Designing a minibinder against an NYN domain-containing protein

Our target is an NYN domain-containing protein from unclassified Elusimicrobiota.

Target sequence: MTVRLFCVDGTNLVRTAYGYGGPAHQAQEQADAERLVAILAQVCEDADGALELELFFDGAFRLMPECGLTGLRVRFTHEATADELILDRVRSRCWSGGGPVTVVTADAELGRLAQAEGGKWIRVAHGTPSESVARKIGGRFSR

Starting binder: MRLTREEVEAKARRHGLDPEEVFRDYESAKEVRATSPRDGRELYLRLLKKGNIVIPLNPKIEGHPVYLFAAGPDRLVVEAADDPSLRREVPLR

Predicted structure:
Amino acid sequence: MTVRLFCVDGTNLVRTAYGYGGPAHQAQEQADAERLVAILAQVCEDADGALELELFFDGAFRLMPECGLTGLRVRFTHEATADELILDRVRSRCWSGGGPVTVVTADAELGRLAQAEGGKWIRVAHGTPSESVARKIGGRFSR
Amino acid sequence: MRLTREEVEAKARRHGLDPEEVFRDYESAKEVRATSPRDGRELYLRLLKKGNIVIPLNPKIEGHPVYLFAAGPDRLVVEAADDPSLRREVPLR
């Protein structure tokens, strides 16, 4: 069975779901990022090896809640952008012939660039809760 | 590869940390090593933990990019980008 890879634009999704902006929200943004990690870890565990997720957050490397090694990898961009790292991952996957790759983001430019590189795009509407994103990912791989 | 004091302090400032404190701790930073069973390549990093922030001081070895992934509140995974068998789970407690 081919393992599906999802590259999830985590900071974008958290900010889109909750409308965060500006410096005053960093601690709450971290809490919501940790909730997203927990939700997506459950999706990977339920998939029992059928999917892998790389979840990208802006900024310095931070320790996160236990997500195990069940197919979820949480990565930080440091001085790069999520766009750069996600597109590199899409290119690497497509070049290696390792199977399908889907980018999950509300950022239409990133989504279009991912498609141009051979990936797929799940567009996330403004205000979409993390649980709904998880269901979209879970529904997509089971088809 | 060892970083100069100036490089370590610059990294500390980028993370909002005290540069003198981070440099003082640089020599005690945790070192992670792994060797690929396929061709003997080595992966190693020096990692400095300050609270929940981890600073990868030298995350690349001999031109091989690495991926760093959070695996829990006290754990990370280090993986060579071009060799998934060169992989190490690192407890940071």

Every structure and binding outcome here is computed by a model rather than measured.

We begin with p.Lys11Leu/p.Leu76Tyr, after which the predicted interface is less stable than that of our baseline, the starting design. Binder Lys11 has no steady contact, while Leu76, in strand 5, rests against target Phe61. The variant cannot be placed confidently, so crowding by the larger tyrosine is only a guess.

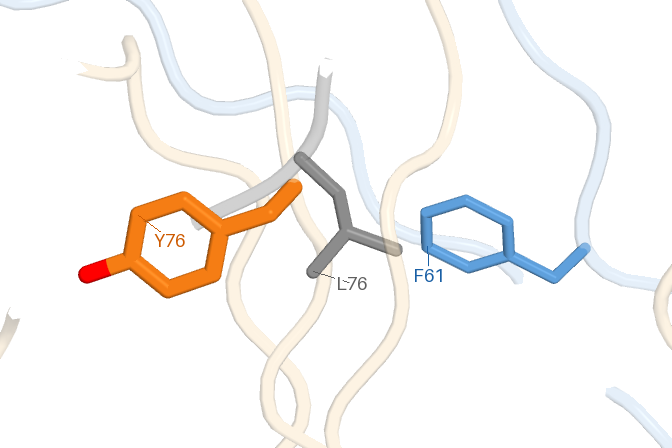
Here p.Leu76Tyr is overlaid on the baseline near target Phe61, with the old side chain gray, the new one orange and target residues blue. Each close-up shows one of several predicted models, with close polar atoms joined by dashes; the text follows the consensus of the predictions, so the two can differ.

Against the target, p.Tyr67Glu/p.Leu68Arg is predicted to perform worse than the baseline. These strand 4 positions originally touch target Arg75 and Phe61, respectively, and now no reliable arrangement emerges. A charged arginine may be a poor replacement for leucine against a nonpolar ring.

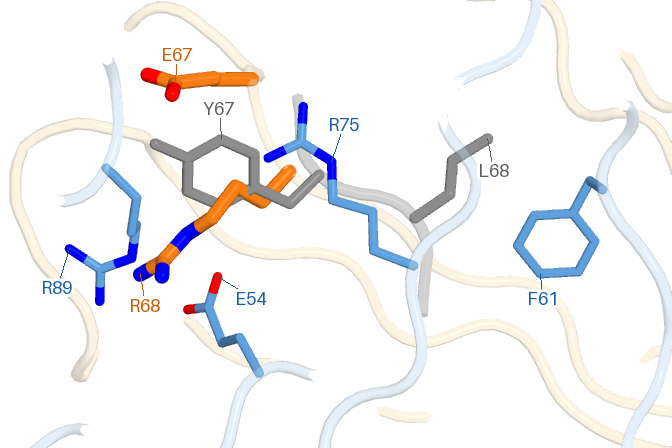
We overlay p.Tyr67Glu/p.Leu68Arg on the baseline near target Glu54, Phe61, Arg75 and Arg89.

Here's what p.Arg14Tyr/p.Tyr67Arg/p.Arg88Leu/p.Pro91Glu does to this binder: it greatly raises predicted affinity. In helix 1, position 14 gives up a salt bridge with target Glu79, but the tyrosine still touches that residue, and also lies against target His78 and hydrogen-bonds to its backbone. Binder Arg67 keeps contact with target Arg75, despite the positive charges there and on nearby target Arg89. Neither strand 6 change, at 88 or 91, makes a steady contact. The tyrosine's new interactions may help, but we cannot separate the four changes, and all enter the new baseline.

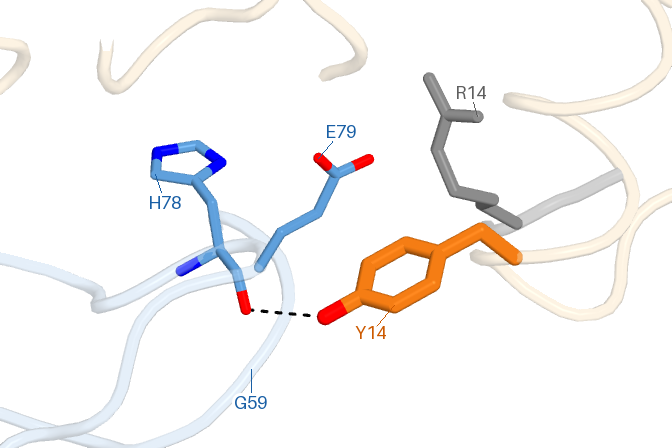
We see p.Arg14Tyr with target Gly59, His78 and Glu79.

With p.Val54Ile/p.Leu76Ala, the binder is expected to bind much less tightly. In strand 3, isoleucine preserves valine's backbone hydrogen bond to target Phe61 and its packing against Phe61 and Leu63. Alanine, however, scarcely reaches that phenylalanine, and binder Lys49 loses target Leu63. Thinner packing around these hydrophobic residues is a plausible cause.

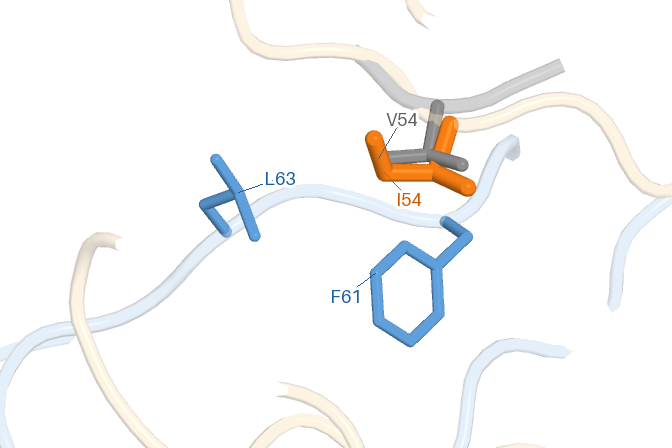
This is p.Val54Ile beside target Phe61 and Leu63.

After p.Val54Ile/p.Leu68Tyr, the modelled interface is far less stable. Binder Val54 and Leu68 both press against target Phe61, and enlarging them together leaves no dependable pose. Perhaps the space around that ring is already filled.

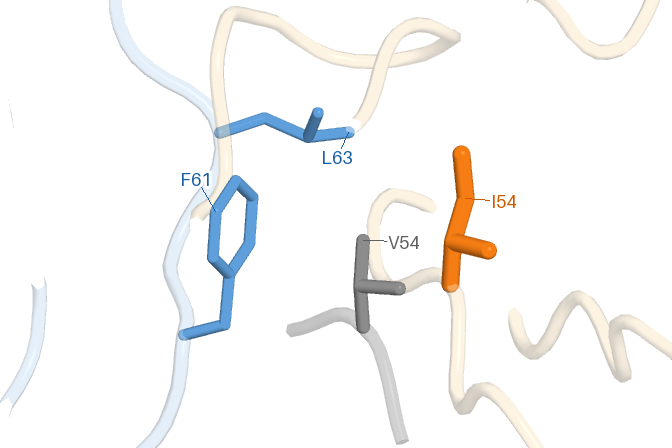
We overlay p.Val54Ile on the baseline near target Phe61 and Leu63.

The p.Val54Arg/p.Lys60Asp/p.Glu62Asp/p.Ala70Phe variant performs far worse than the baseline in the prediction. Binder loop positions 60 and 62 have no steady contacts to lose, but Val54 meets target Phe61 and Leu63, and Ala70 fits against target Met64 and Val74. The new contacts are uncertain, though charge at one hydrophobic site and bulk at the other could both interfere.

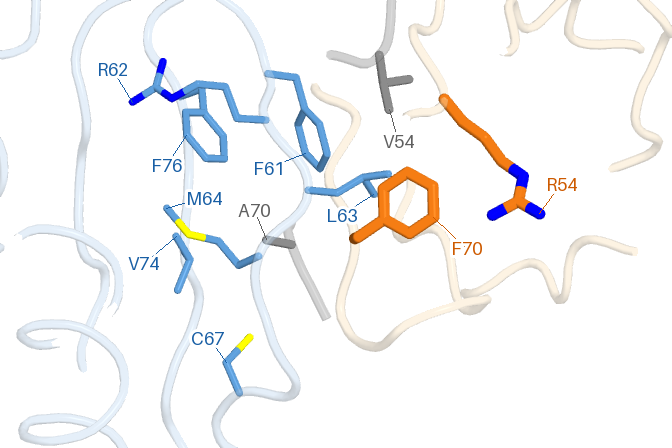
The baseline pose carries p.Val54Arg/p.Ala70Phe near target Phe61, Leu63, Met64 and Val74.

What does p.Pro56Glu/p.Arg67Trp do? It lowers predicted affinity. Tryptophan keeps the packing against target Arg75 and removes the like-charge pairing, but glutamate loses the contact that proline makes with target His78. That loss may outweigh any electrostatic relief.

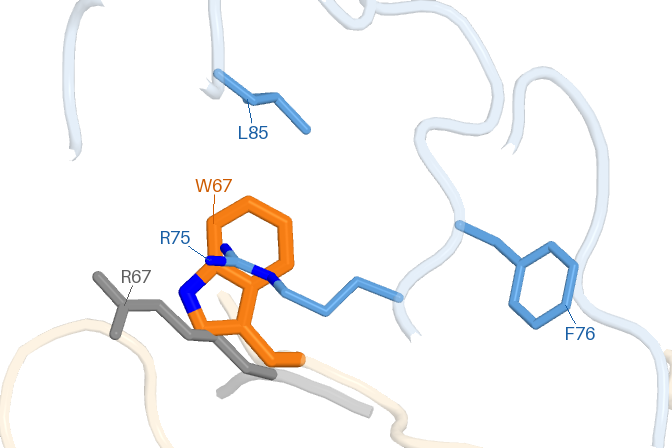
We see p.Arg67Trp with target Arg75, Phe76 and Leu85.

With p.Lys60Met/p.Ile61Glu, we expect much weaker binding. Neither binder loop residue steadily touches the target in the baseline, yet the variant finds no convincing placement. The contacts don't explain this result.

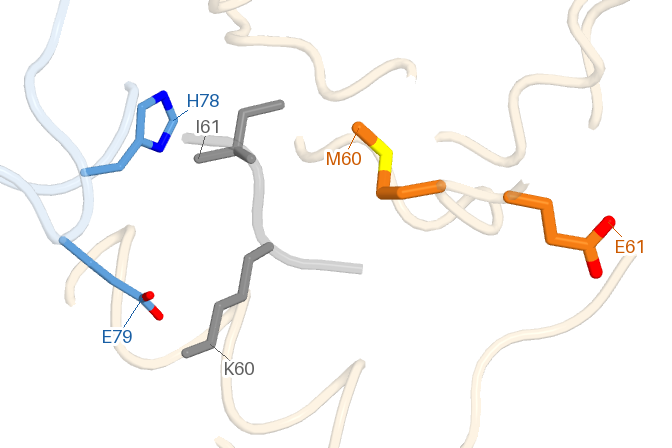
We overlay p.Lys60Met/p.Ile61Glu on the baseline near target His78 and Glu79.

The computed interface after p.His15Gln/p.Leu68Pro is far less stable. Glutamine, in helix 1, retains contact with target Ala60 and adds a hydrogen bond to target His78, while proline still touches target Phe61. So the contacts show no obvious loss. Proline lacks a backbone amide hydrogen and restricts the chain, which could strain strand 4.

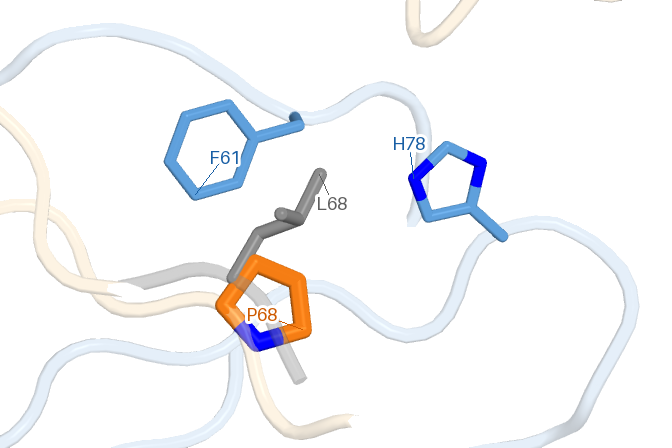
This is p.Leu68Pro beside target Phe61 and His78.

Next, p.Tyr14Glu/p.His15Phe/p.Asn52Asp/p.Phe69Gln is predicted to fare far worse than the baseline. Binder Glu14 hydrogen-bonds to target His78, but loses tyrosine's packing there and brings negative charge beside target Glu79. Binder Phe15 keeps target Ala60 and gains His78, Asp52 preserves the backbone bond to target Leu63, and Ala70 picks up target Phe61. In strand 4, Gln69 touches only target Arg73, where phenylalanine also covers Arg75. Repulsion and lost packing may outweigh the gains.

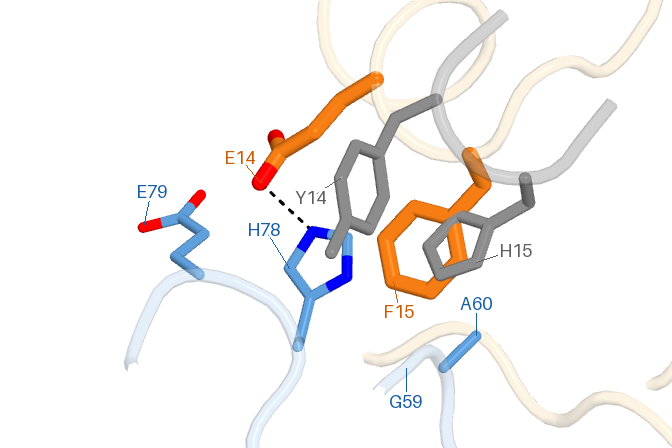
We see p.Tyr14Glu/p.His15Phe with target Gly59, Ala60, His78 and Glu79.

Here's the effect of p.Ala71Leu/p.Pro73Asp/p.Leu76Asn/p.Glu79Gln: predicted affinity falls sharply. In the baseline, binder Ala71 shares a backbone hydrogen bond with target Cys67, Pro73 meets target Pro65, Leu76 meets target Phe61, and the binder's Glu79 pairs with target Arg73. We have no trustworthy new pose, but making two nonpolar contacts polar and neutralizing a salt bridge could each be costly.

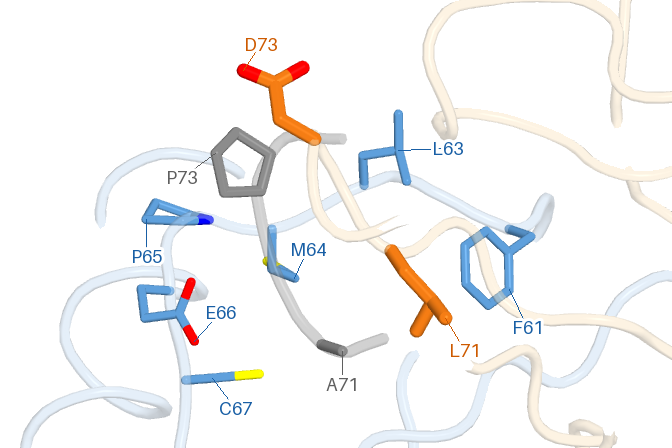
The baseline pose carries p.Ala71Leu/p.Pro73Asp near target Met64, Pro65, Glu66 and Cys67.

With p.Tyr14His/p.Pro73Lys/p.Leu76Met/p.Glu79Asn, the binder is expected to hold far less tightly. These changes alter the partners of target His78, Pro65, Phe61 and Arg73, respectively, and leave the docking unresolved. Asparagine cannot preserve the salt bridge to that arginine, but any of the four could contribute.

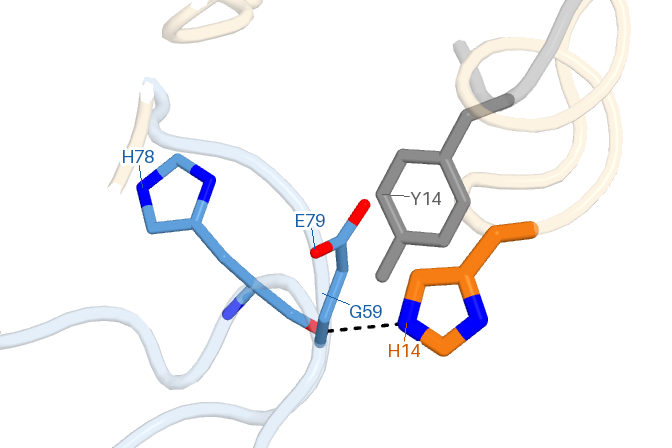
This is p.Tyr14His beside target Gly59, His78 and Glu79.

After p.Ile61Phe/p.Ala70Trp, the predicted interface is much less stable. Binder Ile61 has no steady partner, whereas Ala70 nestles against target Met64 and Val74 and bonds to the latter's backbone. As with phenylalanine at 70, no reliable complex emerges. A large ring may hold the strands apart, although neither variant tests that alone.

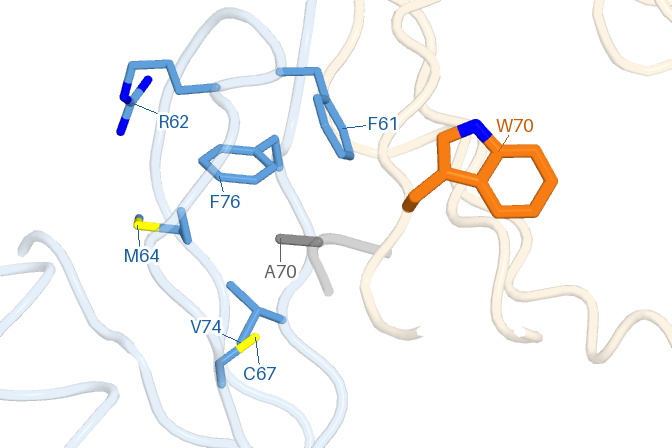
We overlay p.Ala70Trp on the baseline near target Met64, Cys67, Val74 and Phe76.

Against the target, p.Glu62Trp/p.Phe69Ile performs far worse than the baseline in the model. Binder Glu62 makes no lasting contact, but Phe69 lies across target Arg73 and Arg75. Where the replacements sit is uncertain. A branched isoleucine may match those arginines less well than a flat aromatic face does.

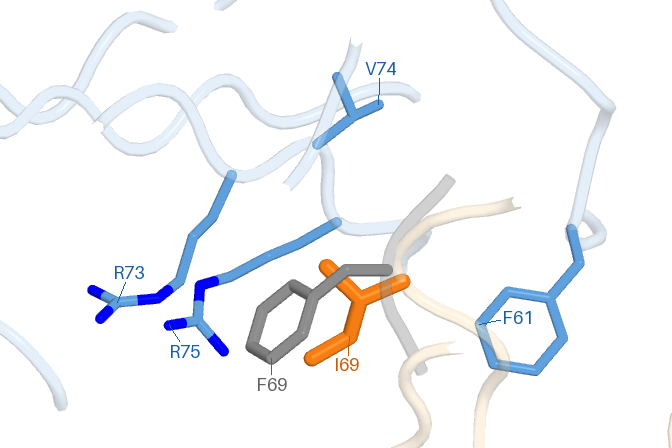
We see p.Phe69Ile with target Phe61, Arg73, Val74 and Arg75.

And p.Ile53Arg/p.Ile55Gly? It greatly lowers predicted affinity. Binder Ile53 only grazes target Ala60 and Phe61, while its replacement lies against the like-charged target Arg62. Binder position 55 has no steady contact either way. The pose shifts, and binder Tyr14 loses target His78 and Glu79. Repulsion, a strand loosened by glycine, or both may be responsible.

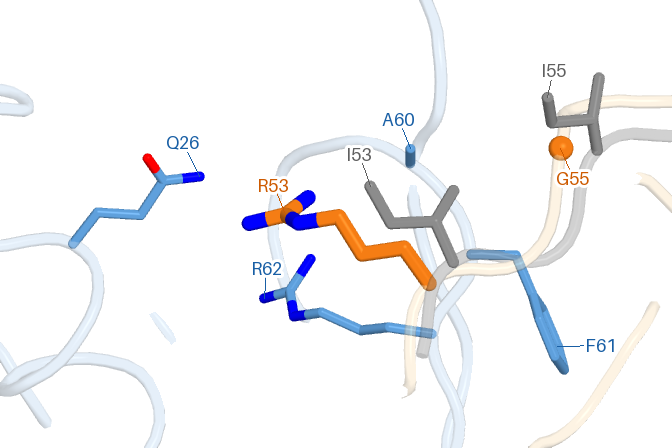
This is p.Ile53Arg/p.Ile55Gly with target Gln26, Ala60, Phe61 and Arg62.

With p.Asp39Thr/p.Ile55Leu, the binder is expected to bind more tightly. Neither position, one in a loop and one in strand 3, steadily touches the target before or after, so the effect is presumably indirect. In helix 1, Lys11 gains a salt bridge to target Glu79, while binder His15 hydrogen-bonds to that glutamate and packs against target His78. Binder Tyr14 gives up its contacts with that histidine. We carry both changes into the baseline.

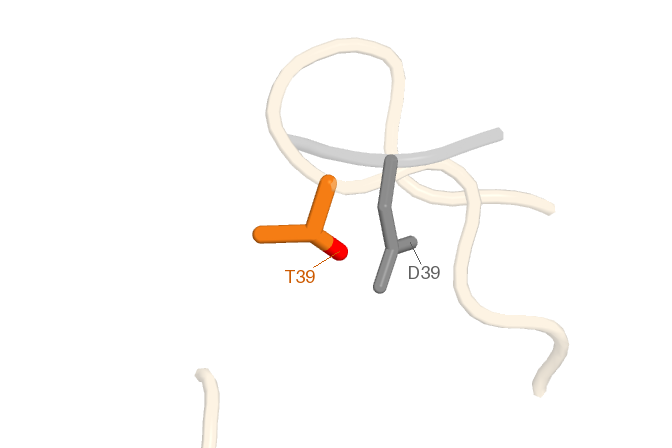
We see p.Asp39Thr, with no target residue close enough to draw.

The modelled interface after p.Lys49Ala/p.Phe69Asp is less stable. Aspartate replaces aromatic packing with salt bridges to target Arg73 and Arg75, while alanine, in strand 2, loses lysine's contact with target Leu63. Elsewhere, binder Ala70 gains target Phe61 and binder Leu92 gains target Leu63, but binder His15 loses its hydrogen bond to target Glu79. The new charge pairs apparently do not make up for the losses.

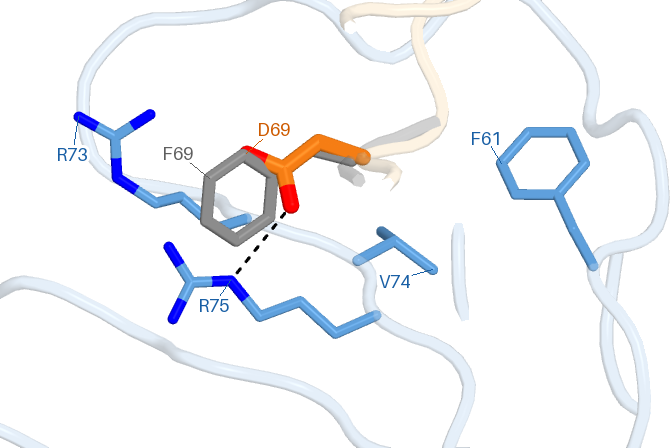
This is p.Phe69Asp beside target Phe61, Arg73, Val74 and Arg75.

Our best design therefore carries p.Arg14Tyr/p.Asp39Thr/p.Ile55Leu/p.Tyr67Arg/p.Arg88Leu/p.Pro91Glu. It is predicted to bind far better than the start, with a confidently modelled interface.

Final binder: MRLTREEVEAKARYHGLDPEEVFRDYESAKEVRATSPRTGRELYLRLLKKGNIVLPLNPKIEGHPVRLFAAGPDRLVVEAADDPSLRLEVELR

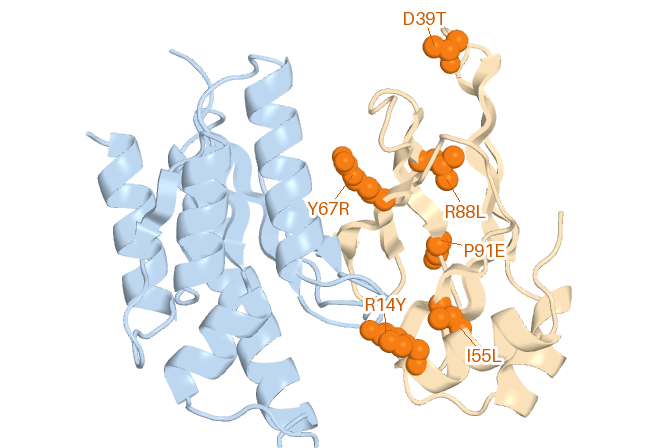
The whole final complex shows the target in pale blue, the binder in pale orange and side chains that differ from the start as orange spheres.

So what does this target want? Since every variant combines changes, preferences at single positions remain inferences. The predictions favor moderately sized aliphatic side chains around target Phe61, supplied by binder Val54, Leu68 and Leu76, and a small Ala70 against target Met64 and Val74. They retain backbone hydrogen bonds from binder positions 52, 54, 70 and 71, and prefer an aromatic Phe69 across target Arg73 and Arg75.

Around that center, the favored binder meets target His78 and Glu79 with a positive Lys11, the polar rings of Tyr14 and His15, and a compact Pro56. Binder Lys49 and Pro73 cover target Leu63 and Pro65, while binder Arg75 and Glu79 form salt bridges with target Glu66 and Arg73. The predictions argue against bulk at binder position 70, charge or resizing around target Phe61, proline at binder position 68, and like charges beside target Arg62 or Glu79, although one is tolerated beside target Arg75.